The target is peptidase M19 from Pseudomonadota.

Target sequence: MAAEGADFLEGDAGRLEDAWRRHALRHLQLTHYRVNELGDIQTAPPVHGGLTDFGAEVIRLCNRLGIVVDVAHGTQALVKRAAAVTTRPLVLSHTALSQRPSRYGRAISAEHARLIADTDGVIGVWPLAATYPSLAAMAGGIRAMVDVVGVRHVGVGTDMLGLLGPSALDSYRKLPQLARALLDAGFTQEEAGLILGGNYARVWAATMTS

Starting antibody Fv: VH: QVQLQESGPGLVKPSETLSLTCTVSGFLVGDFILHWVRQAPGKGLEWLGVIIDLEYREYNTPFTSRLTISVDTSKNQFSLKLSSVTAADTAVYYCARANELLDTHWGQGTLVTVSS VL: EIVLTQSPDFQSVTPKEKVTITCRASQSVGESLHWYQQKPDQSPKLLIKHADELASGIPSRFSGSGSGTDFTLTINSLEAEDAATYYCQQQPSTPDTFGQGTKLEIK

Co-folded model of the target and the binder:
């Protein structure tokens, strides 16, 4: 089970353990569409200046319970503190690299990306058609991210991305075509396997062994 | 193909509410930064407001008491309401989508005249 | 609020000449300054993003430069189809604002 935004905690970390026990919560995205008790989001003015002390407590509890911490939608300041607090790899489940991220946009800078990679984490490159009008363009976006953080830290954005629009990867039937586009972009078969699933599997395994 | 199209009454009486809808195709309203911009006849562009991620709304200062931007995800539309209009609100109204990784897309615009 | 002031307001120009339009911001906008072209009865069209990056499909005779508060749009070797009103815009600080526009007409 996964949750998008930890607003349901209402500032009470005990509700996280209840969700873990009662609903098998294993993936928690800290923020989503609005600033909450855990921290700021990329798409609104900051309130906290990043991750709050409560947000840090929640990350520590996730690390103890074996819940994957997802920092998608969070500001770079949120991710910076999350990276300092976490004892397990972080996930950023859906984004794109930009050299010039806009103030209220969802793309991330190279520095932001490195914060996740430094936790041995994974960044999911989203398949949005507005960003990547073809699978070749998406493979190019993946290549750009790999050039910043290394192939070990890059994956494909998944259903947990909150994808609401047309997608270059609009069905699982296109996964072989994405694999081909990755090979054409210069990845080996082993590297493509890591990007298509192996990197996420590593993070899941690292998180669940505690 | 990305398209935006404004629709609504072309004539609105003073003191009433101007209401416009932007119908979009080629993308979903929840994925992007969505703007309303207007242009009075013979004048420059005036930014009215934005909605981001279905939740965050910000309006240009002169409009904060009169302007509402809303989204209907089931119809893939977003809308503008401007209350208490006067002749000064006569303009071509544009909806627009922005994304920092791609070029901005604009609708064709629709003229709204405020007249008795 | 960041005010964008363009110069000139209006210019009558001859084809093949070099044209320069300036935009001054009341506060620094870094490189987050964009240029639009609007032809009569048309929607605005993005020309330059981030001060100096050509938008998709824009001819190379257009270029942009500047950072901070002072920005320039340049049209090298003006063509008749470039008759339009040009606007600068800043986006990173809300409210987003446009310059007042510069109208270019062909002699």
């Amino acid at each position: 089970m996964a949750a998008e935004g930890a607003d349901f905690l209402e500032g009470d970390a005990g509700r996280l353990e209840d969700a873990w026990r009662r609903h098998a919560l294993r993936h928690l995205q800290l923020t989503h569409y609005r600033v909450n008790e855990l921290g700021d989001i990329q798409t609104a003015p900051p309130v906290h200046g990043g991750l709050t002390d409560f947000g840090a407590e929640v990350i520590r509890l996730c690390n103890r319970l074996g819940i994957v911490v997802d920092v998608a939608h969070g500001t770079q300041a949120l991710v910076k503190r999350a990276a300092a607090v976490t004892t397990r790899p972080l996930v950023l489940s859906h984004t794109a690299l930009s050299q010039r991220p806009s103030r209220y946009g969802r793309a991330i800078s190279a520095e932001h990306a490195r914060l996740i990679a430094d936790t041995d984490g994974v960044i999911g490159v989203w398949p949005l058609a507005a960003t990547y009008p073809s699978l070749a363009a998406m493979a190019g976006g993946i290549r750009a991210m790999v050039d910043v953080v290394g192939v070990r830290h890059v994956g494909v954005g998944t259903d947990m991305l909150g994808l609401l629009g047309p997608s270059a990867l609009d069905s699982y039937r296109k996964l072989p075509q994405l694999a081909r586009a990755l090979l054409d972009a210069g990845f080996t078969q082993e590297e493509a396997g890591l990007i298509l699933g192996g990197n996420y599997a590593r993070v899941w395994a690292a998180t669940m062994t505690s | 193909q990305v398209q935006l199209q404004e629709s609504g009454p072309g004539l609105v009486k003073p003191s009433e509410t101007l209401s416009l809808t932007c119908t979009v195709s080629g993308f979903l309203v929840g994925d992007f930064i969505l703007h309303w911009v207007r242009q009075a006849p013979g004048k420059g562009l005036e930014w009215l407001g934005v909605i981001i991620d279905l939740e965050y709304r910000e309006y240009n200062t002169p409009f904060t008491s009169r302007l509402t931007i809303s989204v209907d995800t089931s119809k893939n539309q977003f809308s503008l309401k401007l209350s208490s209009v006067t002749a000064a609100d006569t303009a071509v109204y544009y909806c627009a989508r922005a994304n920092e990784l791609l070029d901005t897309h604009w609708g064709q615009g629709t003229l709204v005249t405020v007249s008795s | 609020e960041i005010v964008l002031t363009q110069s000139p307001d209006f210019q009558s120009v001859t084809p093949k000449e070099k044209v320069t339009i300036t935009c001054r911001a009341s506060q620094s906008v870094g490189e987050s300054l964009h240029w639009y072209q609007q032809k009569p009865d048309q929607s605005p069209k993005l020309l330059i993003k981030h001060a100096d990056e050509l938008a998709s499909g824009i001819p190379s005779r257009f270029s942009g430069s500047g950072s901070g508060t002072d920005f320039t749009l340049t049209i090298n070797s003006l063509e008749a189809e470039d008759a339009a009103t040009y606007y600068c815009q800043q986006q990173p600080s809300t409210p987003d604002t446009f310059g007042q526009g510069t109208k270019l007409e062909i002699k």

All structures and binding outcomes described here are computed predictions, not experimental measurements.

The first trial, H:R97K/L:E53P, ranks lower than the starting design. (H: and L: mark the antibody's heavy and light chains, each numbered sequentially; target residues have no prefix.) The edits exchange one positive side chain for another at the base of CDR-H3 and replace an acid with proline in CDR-L2. Neither design settles into a reliable pose, so contacts cannot explain the result. The start remains the parent, the best design so far and the basis of the next trial.

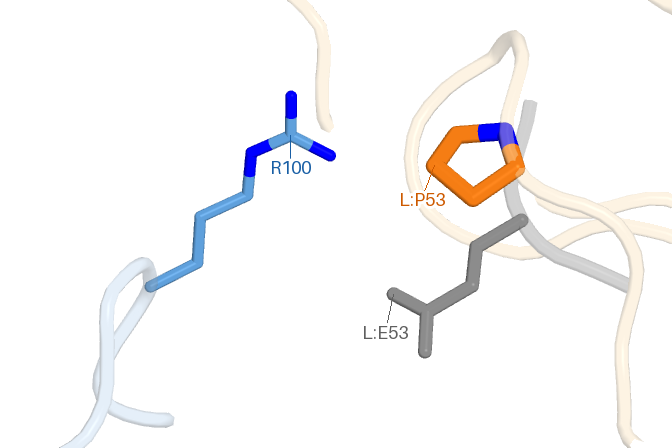
L:E53P is shown near target R100, with the old side chain in gray, the new one in orange and the target in blue. These views use one predicted model apiece and draw its polar contacts as dashes; some don't hold up in repeat predictions, and the text doesn't count them.

H:D53N, in CDR-H2, is also disfavored by the calculation. It removes a negative charge with little change in shape, but the antibody's placement is still too uncertain for a structural explanation.

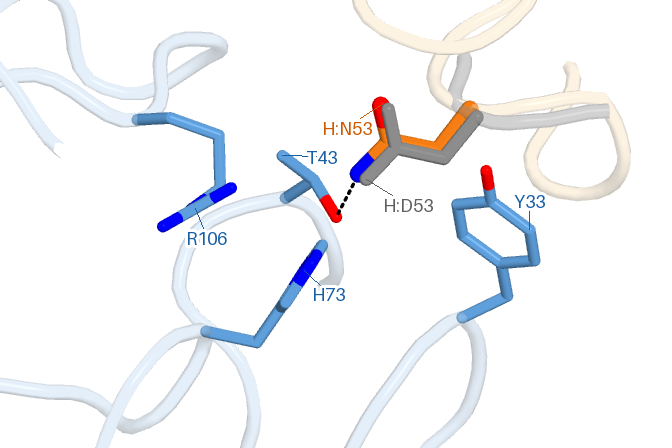
H:D53N with target Y33, T43, H73 and R106.

With H:Y56N, further along CDR-H2, the design ranks far higher. The antibody now has a well-defined pose, in which H:N56 hydrogen-bonds to the backbone of Y33 and rests against T43. A short amide plausibly suits this exposed stretch of main chain better than a bulky ring, although the tyrosine has no dependable pose for comparison. This variant becomes the parent.

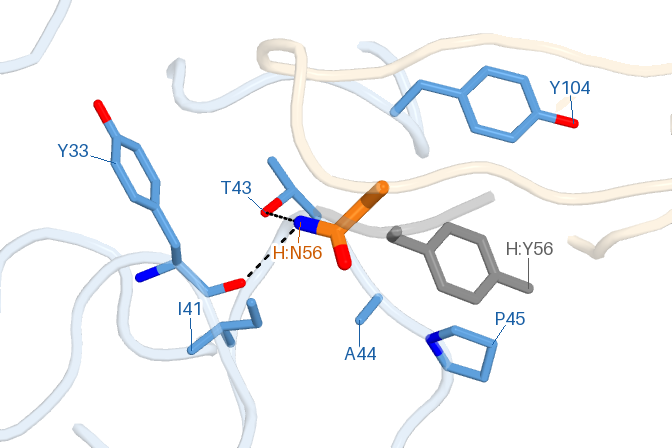
H:Y56N among target Y33, I41, T43, A44, P45 and Y104.

The double edit H:E58D/H:E100V is strongly disfavored by the calculation. In the parent, H:E58 of CDR-H2 lies against P45 and forms a salt bridge with R103. H:E100 of CDR-H3 fits against G105, R106 and W126 and hydrogen-bonds to the backbone of R106 and A107. After the edits, no reliable pose remains. Aspartate has less reach than glutamate, and a valine side chain cannot hydrogen-bond, so either edit or both could be responsible.

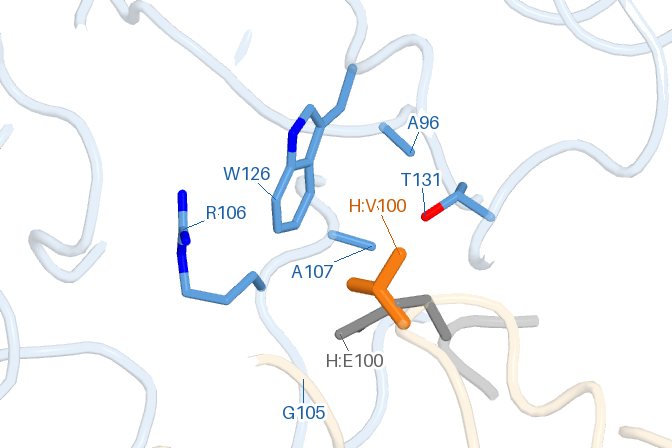
H:E100V with target G105, R106, A107 and W126.

H:L101I, in CDR-H3, ranks lower than the parent. Leucine touches T131, whereas isoleucine keeps no consistent contact with the target. The two are isomers, but branching next to the backbone may leave less of the side chain where T131 can meet it. A hydrogen bond appears elsewhere, from L:T94 to R103, and evidently does not compensate.

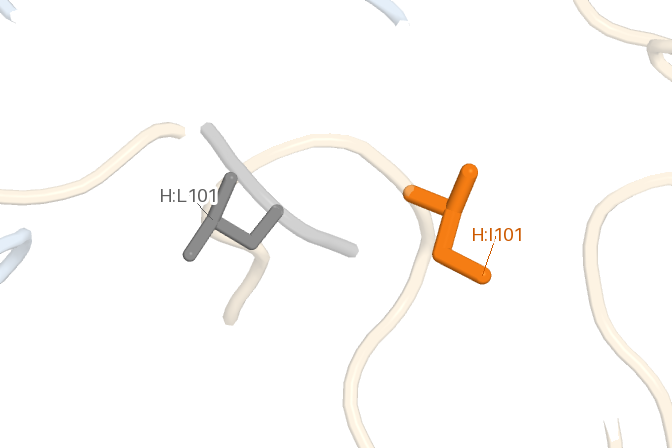
H:L101I, with the old binder overlaid on the new pose and no target residue near enough to draw.

In CDR-H1, H:H35I leaves the ranking essentially unchanged. The histidine's contact with Y104 disappears, and isoleucine finds no lasting partner. Meanwhile R103 gains hydrogen bonds with L:T94 and the backbone of L:Q91, along with a salt bridge to L:D96. These light-chain gains may offset the loss. The parent keeps H:H35.

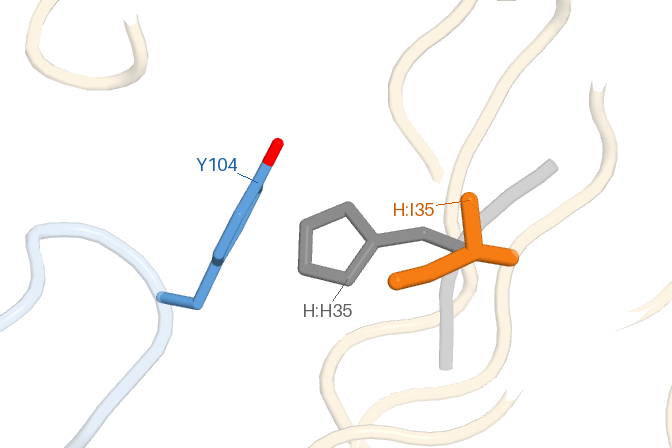
H:H35I beside target Y104.

The pair H:I33V/L:T94I ranks far lower. At H:33, in CDR-H1, both isoleucine and valine contact Y104. In CDR-L3, L:T94 only grazes R103 and Y104, while its replacement sits against Y104. New contacts also form, from H:L28 to L164 and from H:D31 to the backbone of L164 and G165. These changes do not explain so large a fall, and neither edit can be singled out. More contacts need not mean a more favorable prediction.

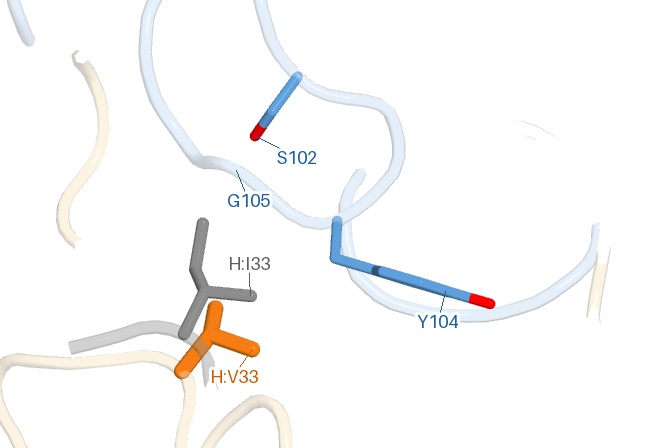
H:I33V with target S102, Y104 and G105.

H:L101F is favored by the calculation. Where leucine reaches only T131, phenylalanine lies against both S98 and T131. Taken with the isoleucine variant, this suggests that the position rewards reach and a broad packing face, since all three side chains are hydrophobic. H:F101 joins H:N56 in the parent.

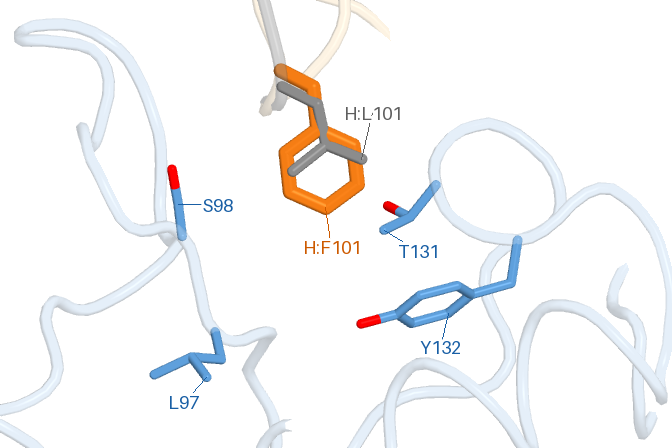
H:L101F among target L97, S98, T131 and Y132.

L:Q91E, in CDR-L3, ranks about level with the parent. Glutamine brushes R103 and Y104, whereas glutamate touches S102 and hydrogen-bonds to it. The cost of drawing a charged group partly out of water may cancel the benefit of that bond. The edit is not carried forward.

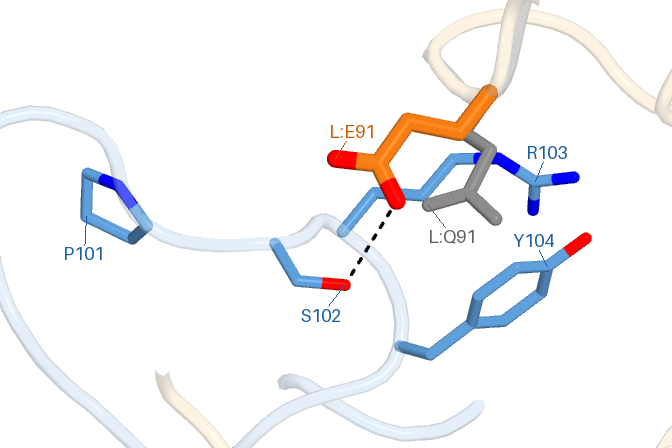
L:Q91E alongside target P101, S102, R103 and Y104.

Combining edits in CDR-H1 and CDR-H2, H:F32Y/H:I52P ranks higher. Both positions keep their partners: H:32 rests on A130, and H:52 on T43 and Y104. Elsewhere, L:Q91 now settles against Y104. Proline restricts the backbone and could steady CDR-H2, while tyrosine preserves the aromatic ring and adds a polar tip. The contacts give no clear cause, however, and the gain belongs to the pair. Both edits enter the parent.

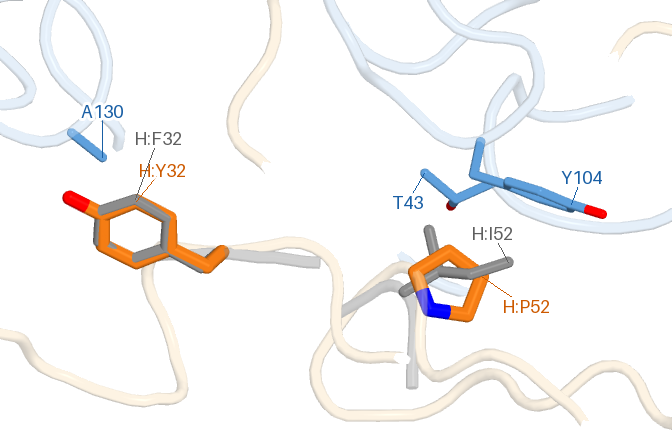
H:I52P and H:F32Y with target T43, Y104 and A130.

H:E100Y is disfavored. The parent's glutamate lies along G105, R106, A107 and W126, hydrogen-bonding to the backbone of R106 and A107. Tyrosine touches G105, R106 and T131 but makes none of those bonds. H:N56 also loses contact with T43, although L:T94 gains a hydrogen bond to R103. A carboxylate can accept hydrogen bonds from successive backbone NH groups, a role the large phenol ring seems unable to fill.

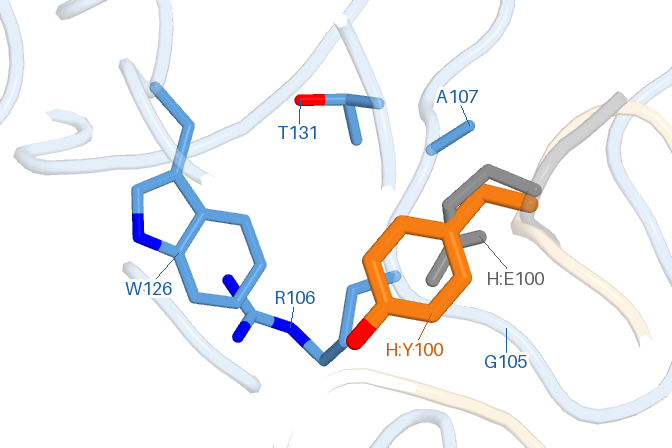
H:E100Y among target G105, R106, A107, W126 and T131.

At the same position, H:E100L ranks lower too. Leucine preserves the packing against G105, R106 and A107 but gives up W126 and the backbone hydrogen bonds. Because aromatic and aliphatic replacements both fall short, the likeliest reading is that this target loop needs a polar partner as well as a close fit. H:E100 stays.

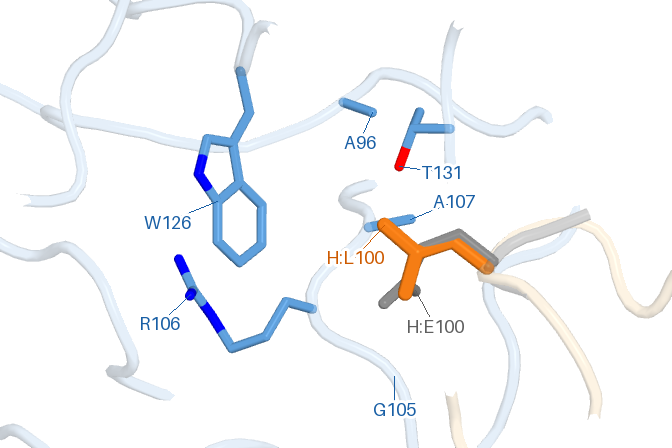
H:E100L with target G105, R106, A107 and W126.

H:F101L/L:E31Y ranks below the parent. H:F101 by now spans S98, T131 and Y132, of which leucine retains only T131. In CDR-L1, tyrosine replaces the salt bridge from L:E31 to R100 with simple packing. The bridge from L:E53 to R100 and the packing of H:E100 against A107 vanish as well. The earlier comparison of leucine with phenylalanine suggests that losing the ring contributes, but the share due to L:E31Y is unknown.

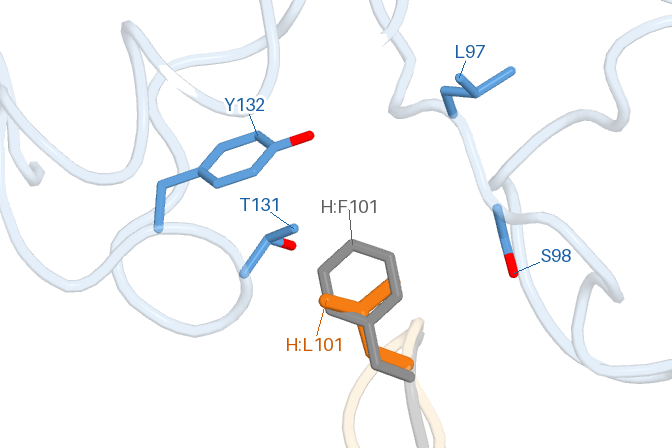
H:F101L among target L97, S98, T131 and Y132.

H:D53N, tried this time on the current parent, is again disfavored. Aspartate contacts Y33 and hydrogen-bonds to T43; asparagine does the same and adds packing against T43. The contacts therefore do not account for the decline. Its recurrence in different backgrounds suggests that the negative charge matters, perhaps because this face of the target is rich in arginine.

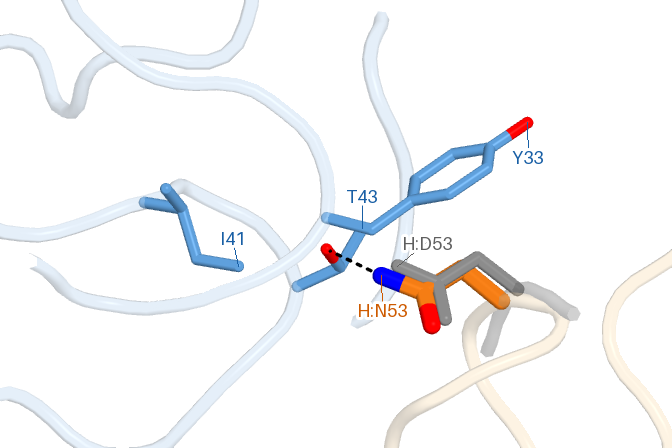
H:D53N beside target Y33, I41 and T43.

L:E31M makes no appreciable difference to the ranking. Methionine lies against R100 in place of the glutamate's salt bridge. The bridge from L:E53 to R100 and the hydrogen bond from L:H50 to the R100 backbone are also lost, while H:L28 gains contact with P166. New packing may make up for charge pairs that, if exposed to water, contribute only modestly. The parent is retained.

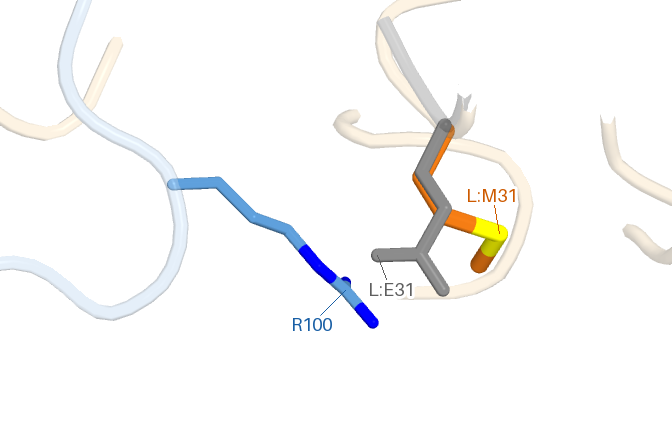
L:E31M next to target R100.

The best design overall carries H:F32Y/H:I52P/H:Y56N/H:L101F. It ranks far higher than the start, and its interface is predicted with confidence.

Final antibody Fv: VH: QVQLQESGPGLVKPSETLSLTCTVSGFLVGDYILHWVRQAPGKGLEWLGVIPDLENREYNTPFTSRLTISVDTSKNQFSLKLSSVTAADTAVYYCARANEFLDTHWGQGTLVTVSS VL: EIVLTQSPDFQSVTPKEKVTITCRASQSVGESLHWYQQKPDQSPKLLIKHADELASGIPSRFSGSGSGTDFTLTINSLEAEDAATYYCQQQPSTPDTFGQGTKLEIK

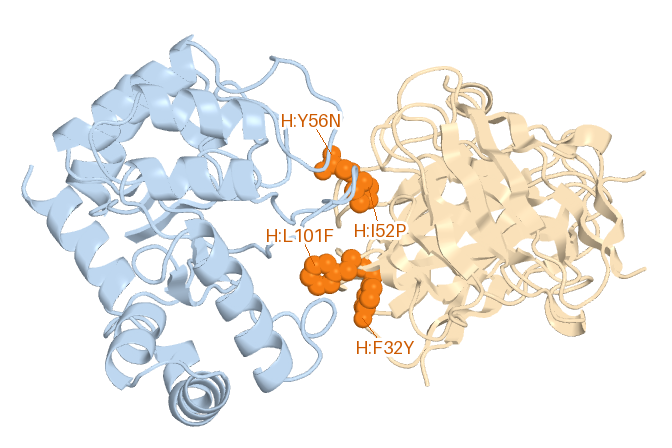
The final complex, with the target in pale blue, the antibody in pale orange and side chains that differ from the start as orange spheres.

Against this target, the predictions favor a binder that meets exposed loop backbone with polar side chains of suitable length. The clearest cases are a compact asparagine at H:56, facing the backbone of Y33, and a glutamate at H:100, facing that of R106 and A107. Next door, H:101 does best with a broad aromatic side chain that covers S98, T131 and Y132. H:Y32, against A130, and H:P52, against T43 and Y104, are favored as a pair.

In the final model, Y104 is surrounded by H:I33, H:H35, H:V50, H:P52, H:E58 and L:Q91, and it hydrogen-bonds with L:T94 and L:D96. Acids meet the nearby arginines: H:E55 pairs with R34, H:E58 with R103, and L:E31, L:D52 and L:E53 with R100. An acid is also preferred at H:53, beside Y33 and T43. Some of these contacts are replaceable, since H:H35I, L:Q91E and L:E31M are each tolerated.

The calculations argue against tyrosine at H:56, hydrophobic or aromatic replacements at H:100, smaller aliphatic side chains at H:101 and a neutral amide at H:53. They also strongly disfavor H:E58D/H:E100V and H:I33V/L:T94I, although these edits are judged only in pairs.